The starting design was a 63-residue minibinder of three helices, modelled against a DUF86 domain-containing protein from Bacillota.

Starting binder: GIRELRRRAERRLRTGPDLELIAAVYYFNANHVYQQARRRGDEEEARRAAELMRFLYRVLDAQ

Target: MVNKDVLRKKVQYIEANLEKLAYLKQLSSQEFIEDFRNIETAKHLLQVSIEAMLDISNHIIARNRWGTPDKSADSIRLLREKGYFSEAEEELFTKMIKFRNRVVDLYHDINEKEVYKILQENLQDFSRFLKSIAKNNFSNPQK

The predicted pose of the binder on its target:
Amino acid sequence: MVNKDVLRKKVQYIEANLEKLAYLKQLSSQEFIEDFRNIETAKHLLQVSIEAMLDISNHIIARNRWGTPDKSADSIRLLREKGYFSEAEEELFTKMIKFRNRVVDLYHDINEKEVYKILQENLQDFSRFLKSIAKNNFSNPQK
Amino acid sequence: GIRELRRRAERRLRTGPDLELIAAVYYFNANHVYQQARRRGDEEEARRAAELMRFLYRVLDAQ
Repeated sequence: MVNKDVLRKKVQYIEANLEKLAYLKQLSSQEFIEDFRNIETAKHLLQVSIEAMLDISNHIIARNRWGTPDKSADSIRLLREKGYFSEAEEELFTKMIKFRNRVVDLYHDINEKEVYKILQENLQDFSRFLKSIAKNNFSNPQK
Repeated sequence: GIRELRRRAERRLRTGPDLELIAAVYYFNANHVYQQARRRGDEEEARRAAELMRFLYRVLDAQ
């Protein structure tokens, strides 16, 4: 049985991080780039928020006994196969995971322009992930 | 309680720019109230929490 309190806490964590990222989104490109702390904070908050998405995904998979994914992207594909996500959503969330892997593995290859573009264009992707998780939980509220 | 949670959800939905985020967050908060009410046998609070969850689902579905 999926532990919905675990999900709730992860959702709240992502929400809190998104509020901070929204502050950084409000900076102009020049303001964002001028202070290295903006770039470092954005990279960190994006990383830990995507990790929380993965934690949610893996919790659901494990509690349903749907397997043991070897790679982070495999968790998103498995949930799509189980009806949580459309194919377009799978592609979107997989790109987020690939970005997180680059931050972890190739930290210095992530430049400020790429991070700023993500802040401007992709924060809603977290909301879309959370929407898909919430809608699946509502169809079966006893779980 | 559930009445306060509903009031806050409705306020955030009127004023916030990201309805998907707001509805998802409050859906999980309402689910928490639902589970706790069920555990203690508070059927009225559980019913109200389930109603809020259904309302928030409709908000999400409209997006």

Every structure and binding outcome described here came from computation rather than experiment.

The binder's second helix lay across a helical face of the target. Its L21, A24, V25, Y27 and F28 covered a largely hydrophobic patch that included target L7, V11, L18, L130, I133, A134 and F138, while its third helix rested against target K131, K135 and F138. Binder R12, E20 and D61 formed salt bridges with target E15, K131 and K135, respectively. Each trial made one replacement in the current lead, the best binder so far, which at first was the starting design.

## Trial 1: A24L

A24L was predicted to make the binder less potent than the current lead. The alanine, in helix 2, had packed against target L130, and with leucine no reliable binding pose emerged. A methyl group lets helices approach closely, so the larger side chain may have lacked room.

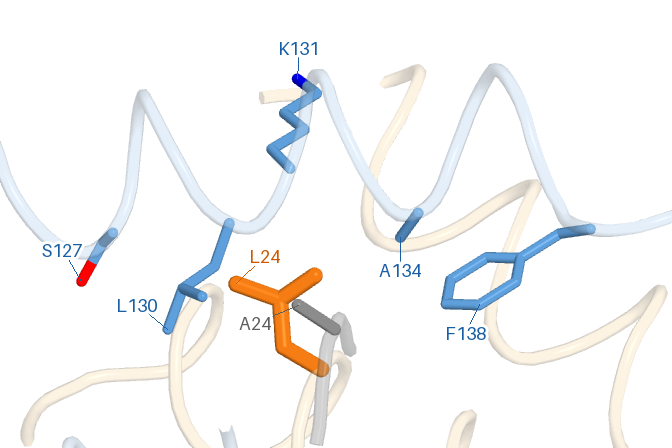
A24L with target S127, L130, K131, A134 and F138, showing the old side chain in gray, the new one in orange and target residues in blue. These views use one predicted model apiece and draw its polar contacts as dashes; the text follows the consensus of the predictions, so the two can differ.

## Trial 2: Y27W

Y27W gave what was expected to be a poorer binder. The tyrosine had lain against target A134, N137 and F138 and hydrogen-bonded to the backbone of the latter two. The variant could not be placed with confidence, perhaps because tryptophan's fused rings were too broad for the site.

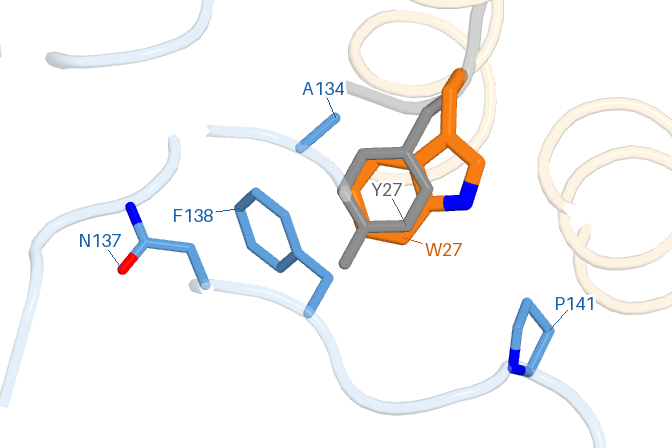
Y27W with target A134, N137, F138 and P141.

## Trial 3: Y57R

Modelling Y57R suggested poorer binding. In helix 3, the tyrosine had packed against target K135 and F138, but the arginine variant had no dependable pose. It plausibly suffered both from losing an aromatic surface and from bringing a positive charge near a lysine.

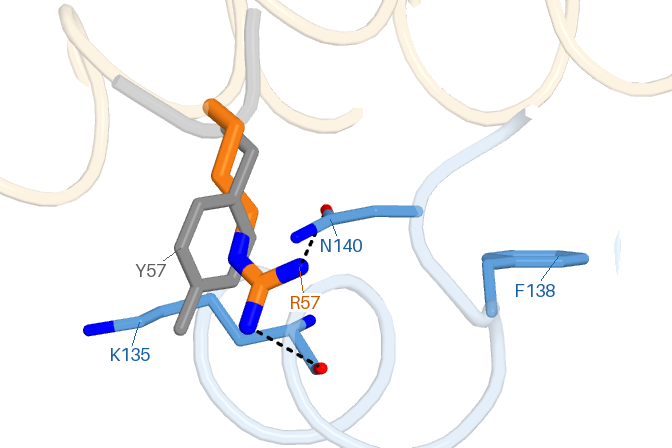
Y57R beside target K135, F138 and N140.

## Trial 4: Y27N

Y27N lowered the binder's predicted potency and left its placement uncertain. Asparagine can form hydrogen bonds, but it was probably too short and polar to cover target A134, N137 and F138 as the tyrosine had.

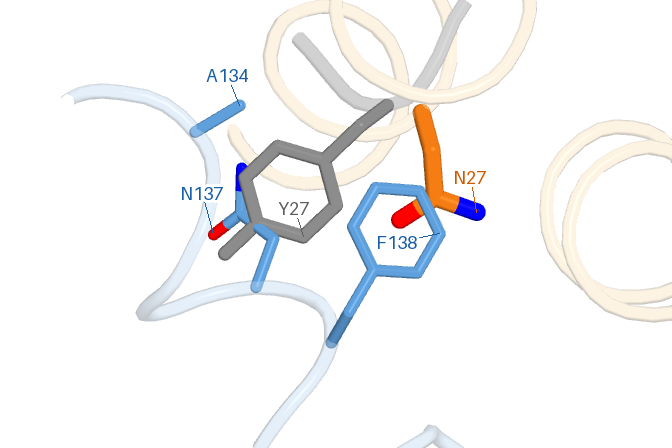
Y27N with target A134, N137 and F138.

## Trial 5: L60F

With L60F, the binder was predicted to be on par with the current lead, and the replacement was not kept. Phenylalanine preserved the leucine's packing from helix 3 against target K131 and K135 and also reached F138.

Elsewhere, binder R12 gained a salt bridge to target E19, and binder D18 traded its hydrogen bond to target S127 for a salt bridge to K131. Binder L21 shifted from target L18 to L130, which binder A24 no longer touched. These gains and losses may have cancelled.

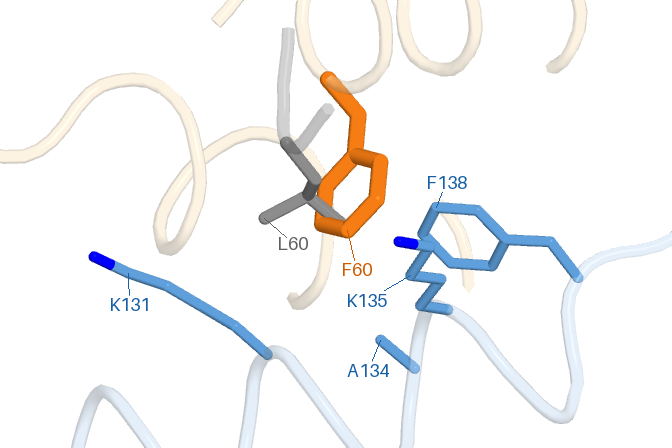
L60F near target K131, A134, K135 and F138.

## Trial 6: V25I

The calculation for V25I pointed to weaker binding. The valine, in helix 2, had sat against target V11 and E15. Isoleucine adds only a methylene group, yet no convincing complex resulted, which hinted at a tight fit.

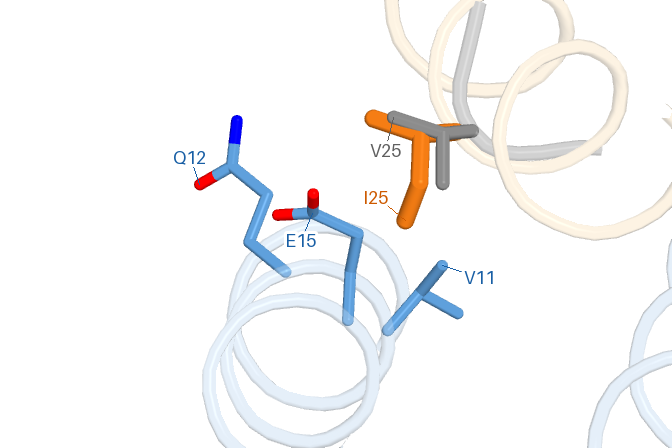
V25I with target V11, Q12 and E15.

## Trial 7: Y27F

Y27F left the binder's predicted potency about equal to that of the current lead, which kept its tyrosine. Phenylalanine still packed against target F138, but lost the backbone hydrogen bonds and the contacts with target A134 and N137. Since tryptophan and asparagine had both fared worse, a six-membered aromatic ring of this size seemed to matter more than the hydroxyl.

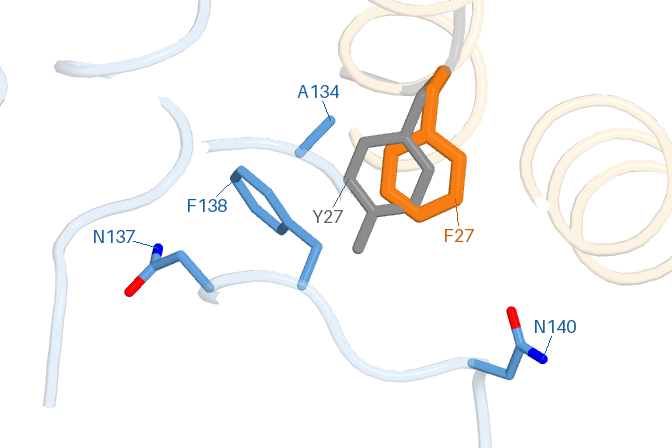
Y27F beside target A134, N137, F138 and N140.

## Trial 8: V25Y

The V25Y variant was expected to bind less well than the current lead. Valine's packing against target V11 and E15 gave way to an uncertain pose. Together with the isoleucine result, this suggested little room for a larger side chain, whether aliphatic or aromatic.

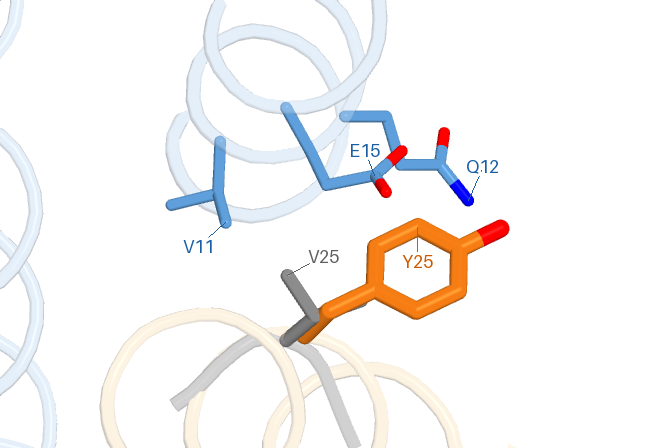
V25Y with target V11, Q12 and E15.

## Trial 9: D18N

Modelling D18N indicated poorer binding. The aspartate, in a binder loop, had hydrogen-bonded to target S127, and the variant had no well-defined pose. Asparagine could in principle make that bond too, so the contact alone did not explain the result. The negative charge may have mattered, with target K131 nearby.

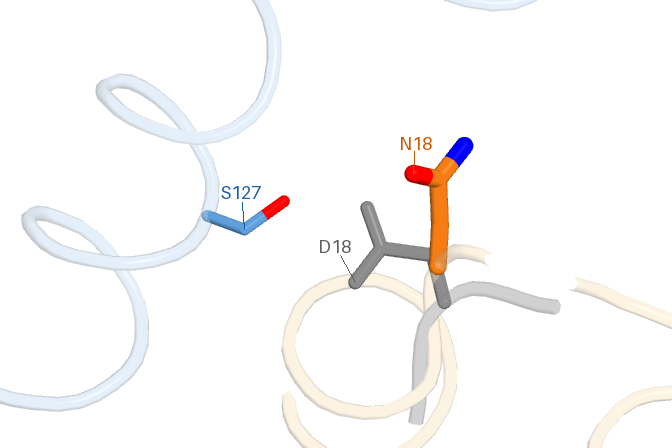
D18N with target S127.

## Trial 10: R12H

R12H was computed to leave the binder less potent. Arginine had reached from helix 1 to form a salt bridge with target E15, whereas the histidine variant could not be positioned reliably. Shorter and mostly uncharged at neutral pH, histidine was probably a poor partner for the glutamate.

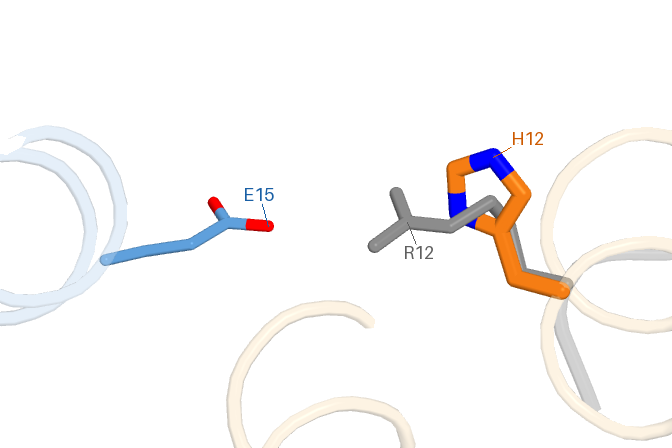
R12H with target E15.

## Trial 11: N31D

N31D gave a binder predicted to be far better, and it became the current lead. The asparagine, in helix 2, had simply packed against target K4. Aspartate formed a salt bridge with that lysine and a hydrogen bond with target N137. Binder R12 also gained a salt bridge to target E19, and binder F28 a contact with target N137.

Asparagine and aspartate have nearly the same shape, so the likely benefit was a complementary charge added without extra bulk.

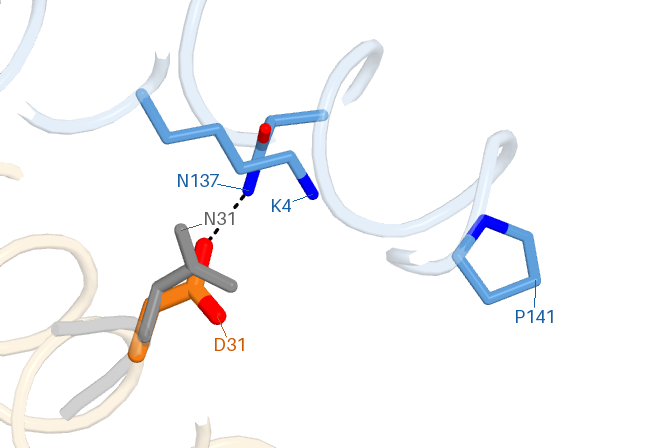
N31D near target K4, N137 and P141.

## Trial 12: Y57W

Modelling Y57W suggested far poorer binding than that of the current lead, which now carried N31D. Tryptophan kept the contact with target K135 but lay against S139 instead of F138. Binder F28 and D31 picked up target F138, while binder Y27 lost its packing against target A134 and N137, and binder F28 lost target N137. The larger ring appeared to disturb the fit of its neighbours.

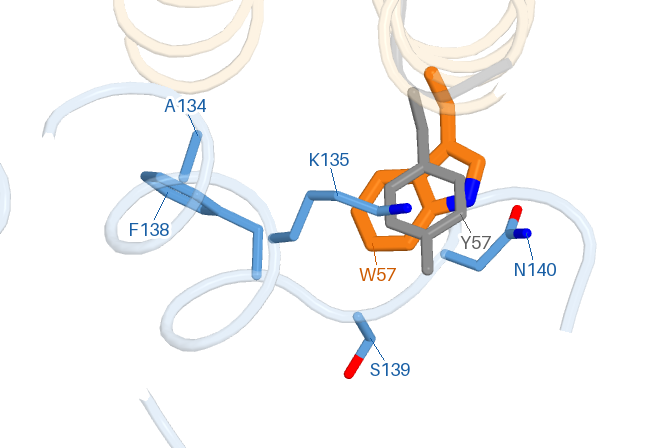
Y57W with target A134, K135, F138, S139 and N140.

## Trial 13: L21Y

L21Y was predicted to make the binder much less potent. The leucine, early in helix 2, had rested against target E15 and L18, and no trustworthy pose was found with tyrosine. A long, rigid ring with a polar tip probably could not use the same space.

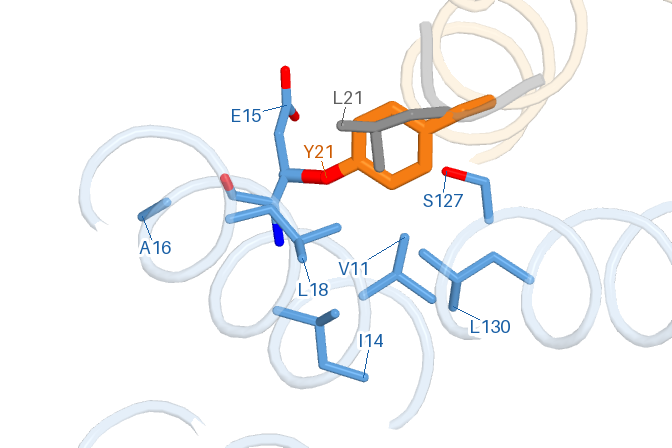
L21Y among target V11, E15, L18, S127 and L130.

## Trial 14: D18P

With D18P, the design was expected to be a far poorer binder, and its position on the target was unresolved. Proline's side chain cannot reproduce the aspartate's hydrogen bond to target S127, and like asparagine it lacks the charge. Its ring may also have forced the loop into a less suitable shape.

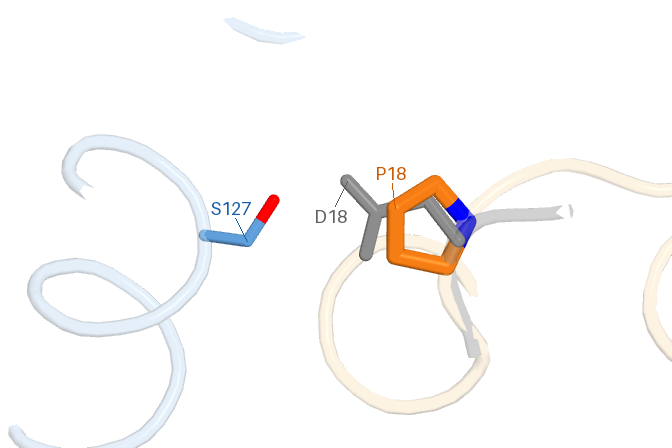
D18P beside target S127.

## Trial 15: F28Y

The calculation for F28Y indicated much weaker binding. From the middle of helix 2, the phenylalanine had contacted target L7, R8, V11, I133, A134 and N137, but the tyrosine variant yielded no reliable complex. The added hydroxyl may have clashed in this largely nonpolar pocket, or been buried without a hydrogen-bonding partner.

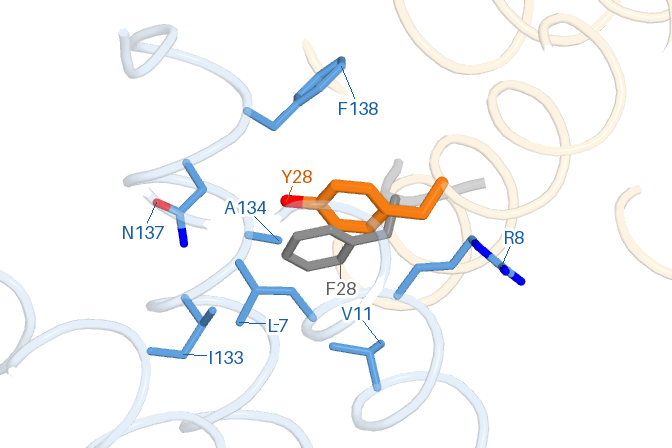
F28Y among target L7, R8, V11, I133, A134 and N137.

## Trial 16: Q35N

Q35N reduced the binder's predicted potency. The glutamine, late in helix 2, had made no consistent contact, and asparagine only grazed target K4. Binder H32 gained a hydrogen bond to target R8, and binder A50 and M53 met target P141. However, binder Y27 and F28 lost their packing against target N137, as did binder R54 against target F138. The cost may therefore have been indirect.

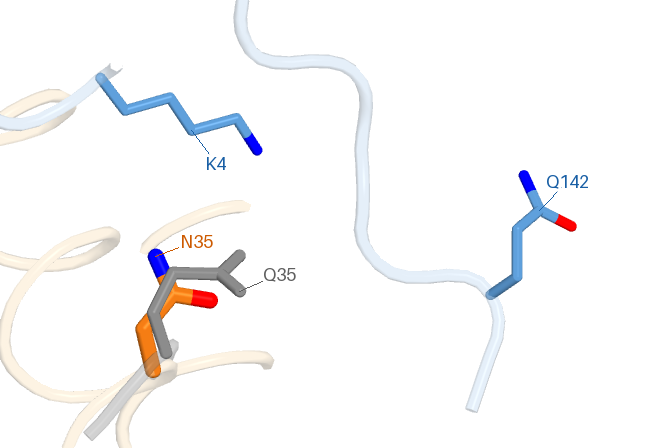
Q35N with target K4 and Q142.

## Trial 17: D61E

D61E produced what was predicted to be a better binder, and it joined N31D in the current lead. The aspartate, near the end of helix 3, had formed a salt bridge with target K135, whereas glutamate only brushed that lysine. The contacts did not explain the improvement, which came with the same charge on a longer side chain.

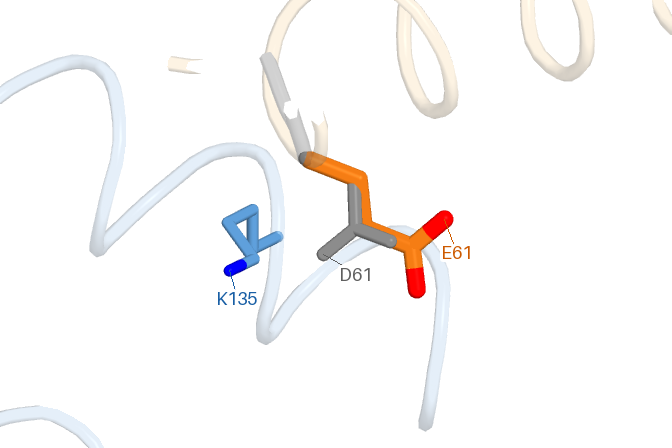
D61E with target K135.

## Trial 18: A24V

Modelling A24V suggested poorer binding than that of the current lead, N31D/D61E. Valine kept alanine's contact with target L130 and added K131 and A134. Yet binder V25 lost target V11, and binder Y27 lost both its packing against target A134 and its hydrogen bond to N137. As with leucine, extra bulk here may have kept helix 2 from seating closely.

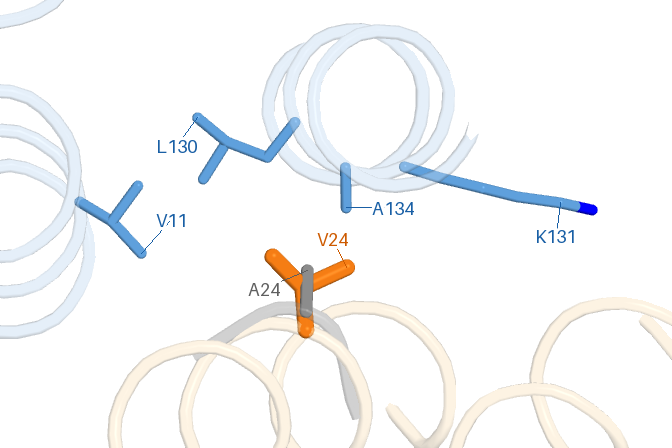
A24V near target V11, L130, K131 and A134.

## Trial 19: H32Y

H32Y was predicted to make the binder more potent, and it was carried into the current lead. The histidine, in helix 2, had packed against target D5 and R8 and hydrogen-bonded to D5. Tyrosine gave up that bond but spread across target K4, D5 and R8, while binder L60 lost contact with target K135. Broader packing against the aliphatic portions of the lysine and arginine plausibly outweighed the losses.

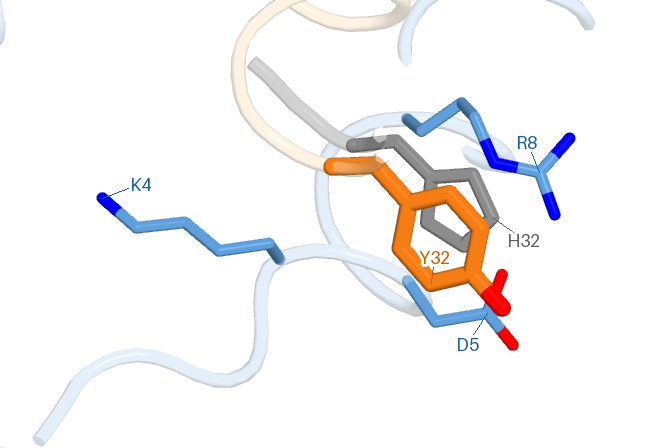
H32Y with target K4, D5 and R8.

## The final design

The best design overall was N31D/H32Y/D61E. It was predicted to bind far better than the starting design, and its interface was modelled with confidence.

Final binder: GIRELRRRAERRLRTGPDLELIAAVYYFNADYVYQQARRRGDEEEARRAAELMRFLYRVLEAQ

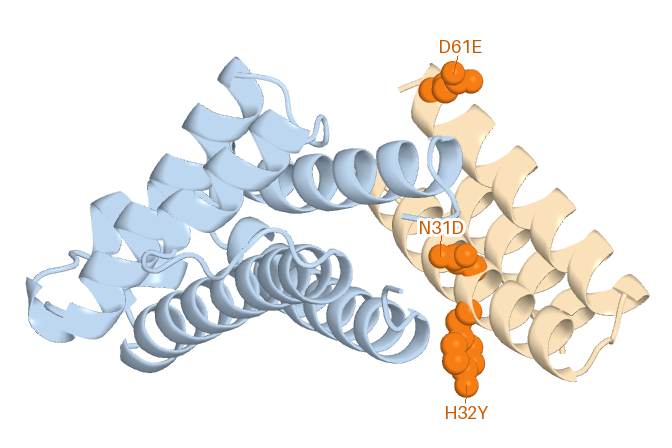
The final complex, with the target in pale blue, the binder in pale orange and the side chains changed by N31D/H32Y/D61E as orange spheres.

## What this target wanted from a binder

The predictions favored a closely fitted hydrophobic face on binder helix 2: phenylalanine at 28 in the pocket around target L7, V11 and I133, leucine at 21, and the small side chains of A24 and V25. Beside target F138, they favored tyrosine or phenylalanine at binder position 27 and tyrosine at 57. Binder position 60 accepted leucine or phenylalanine.

Around that core, they favored complementary charges, with binder R12 facing target E15 and E19, and binder D31, the source of the largest predicted gain, facing target K4. They also preferred aspartate at binder position 18 beside target S127, tyrosine at 32 across target K4, D5 and R8, and, for less clear reasons, glutamate at 61 and glutamine at 35.

The binder changes to avoid, on these predictions, were extra bulk at 21, 24 or 25, a hydroxyl on the ring at 28, tryptophan or a nonaromatic polar residue at 27 or 57, and loss of the charge at 12 or 18.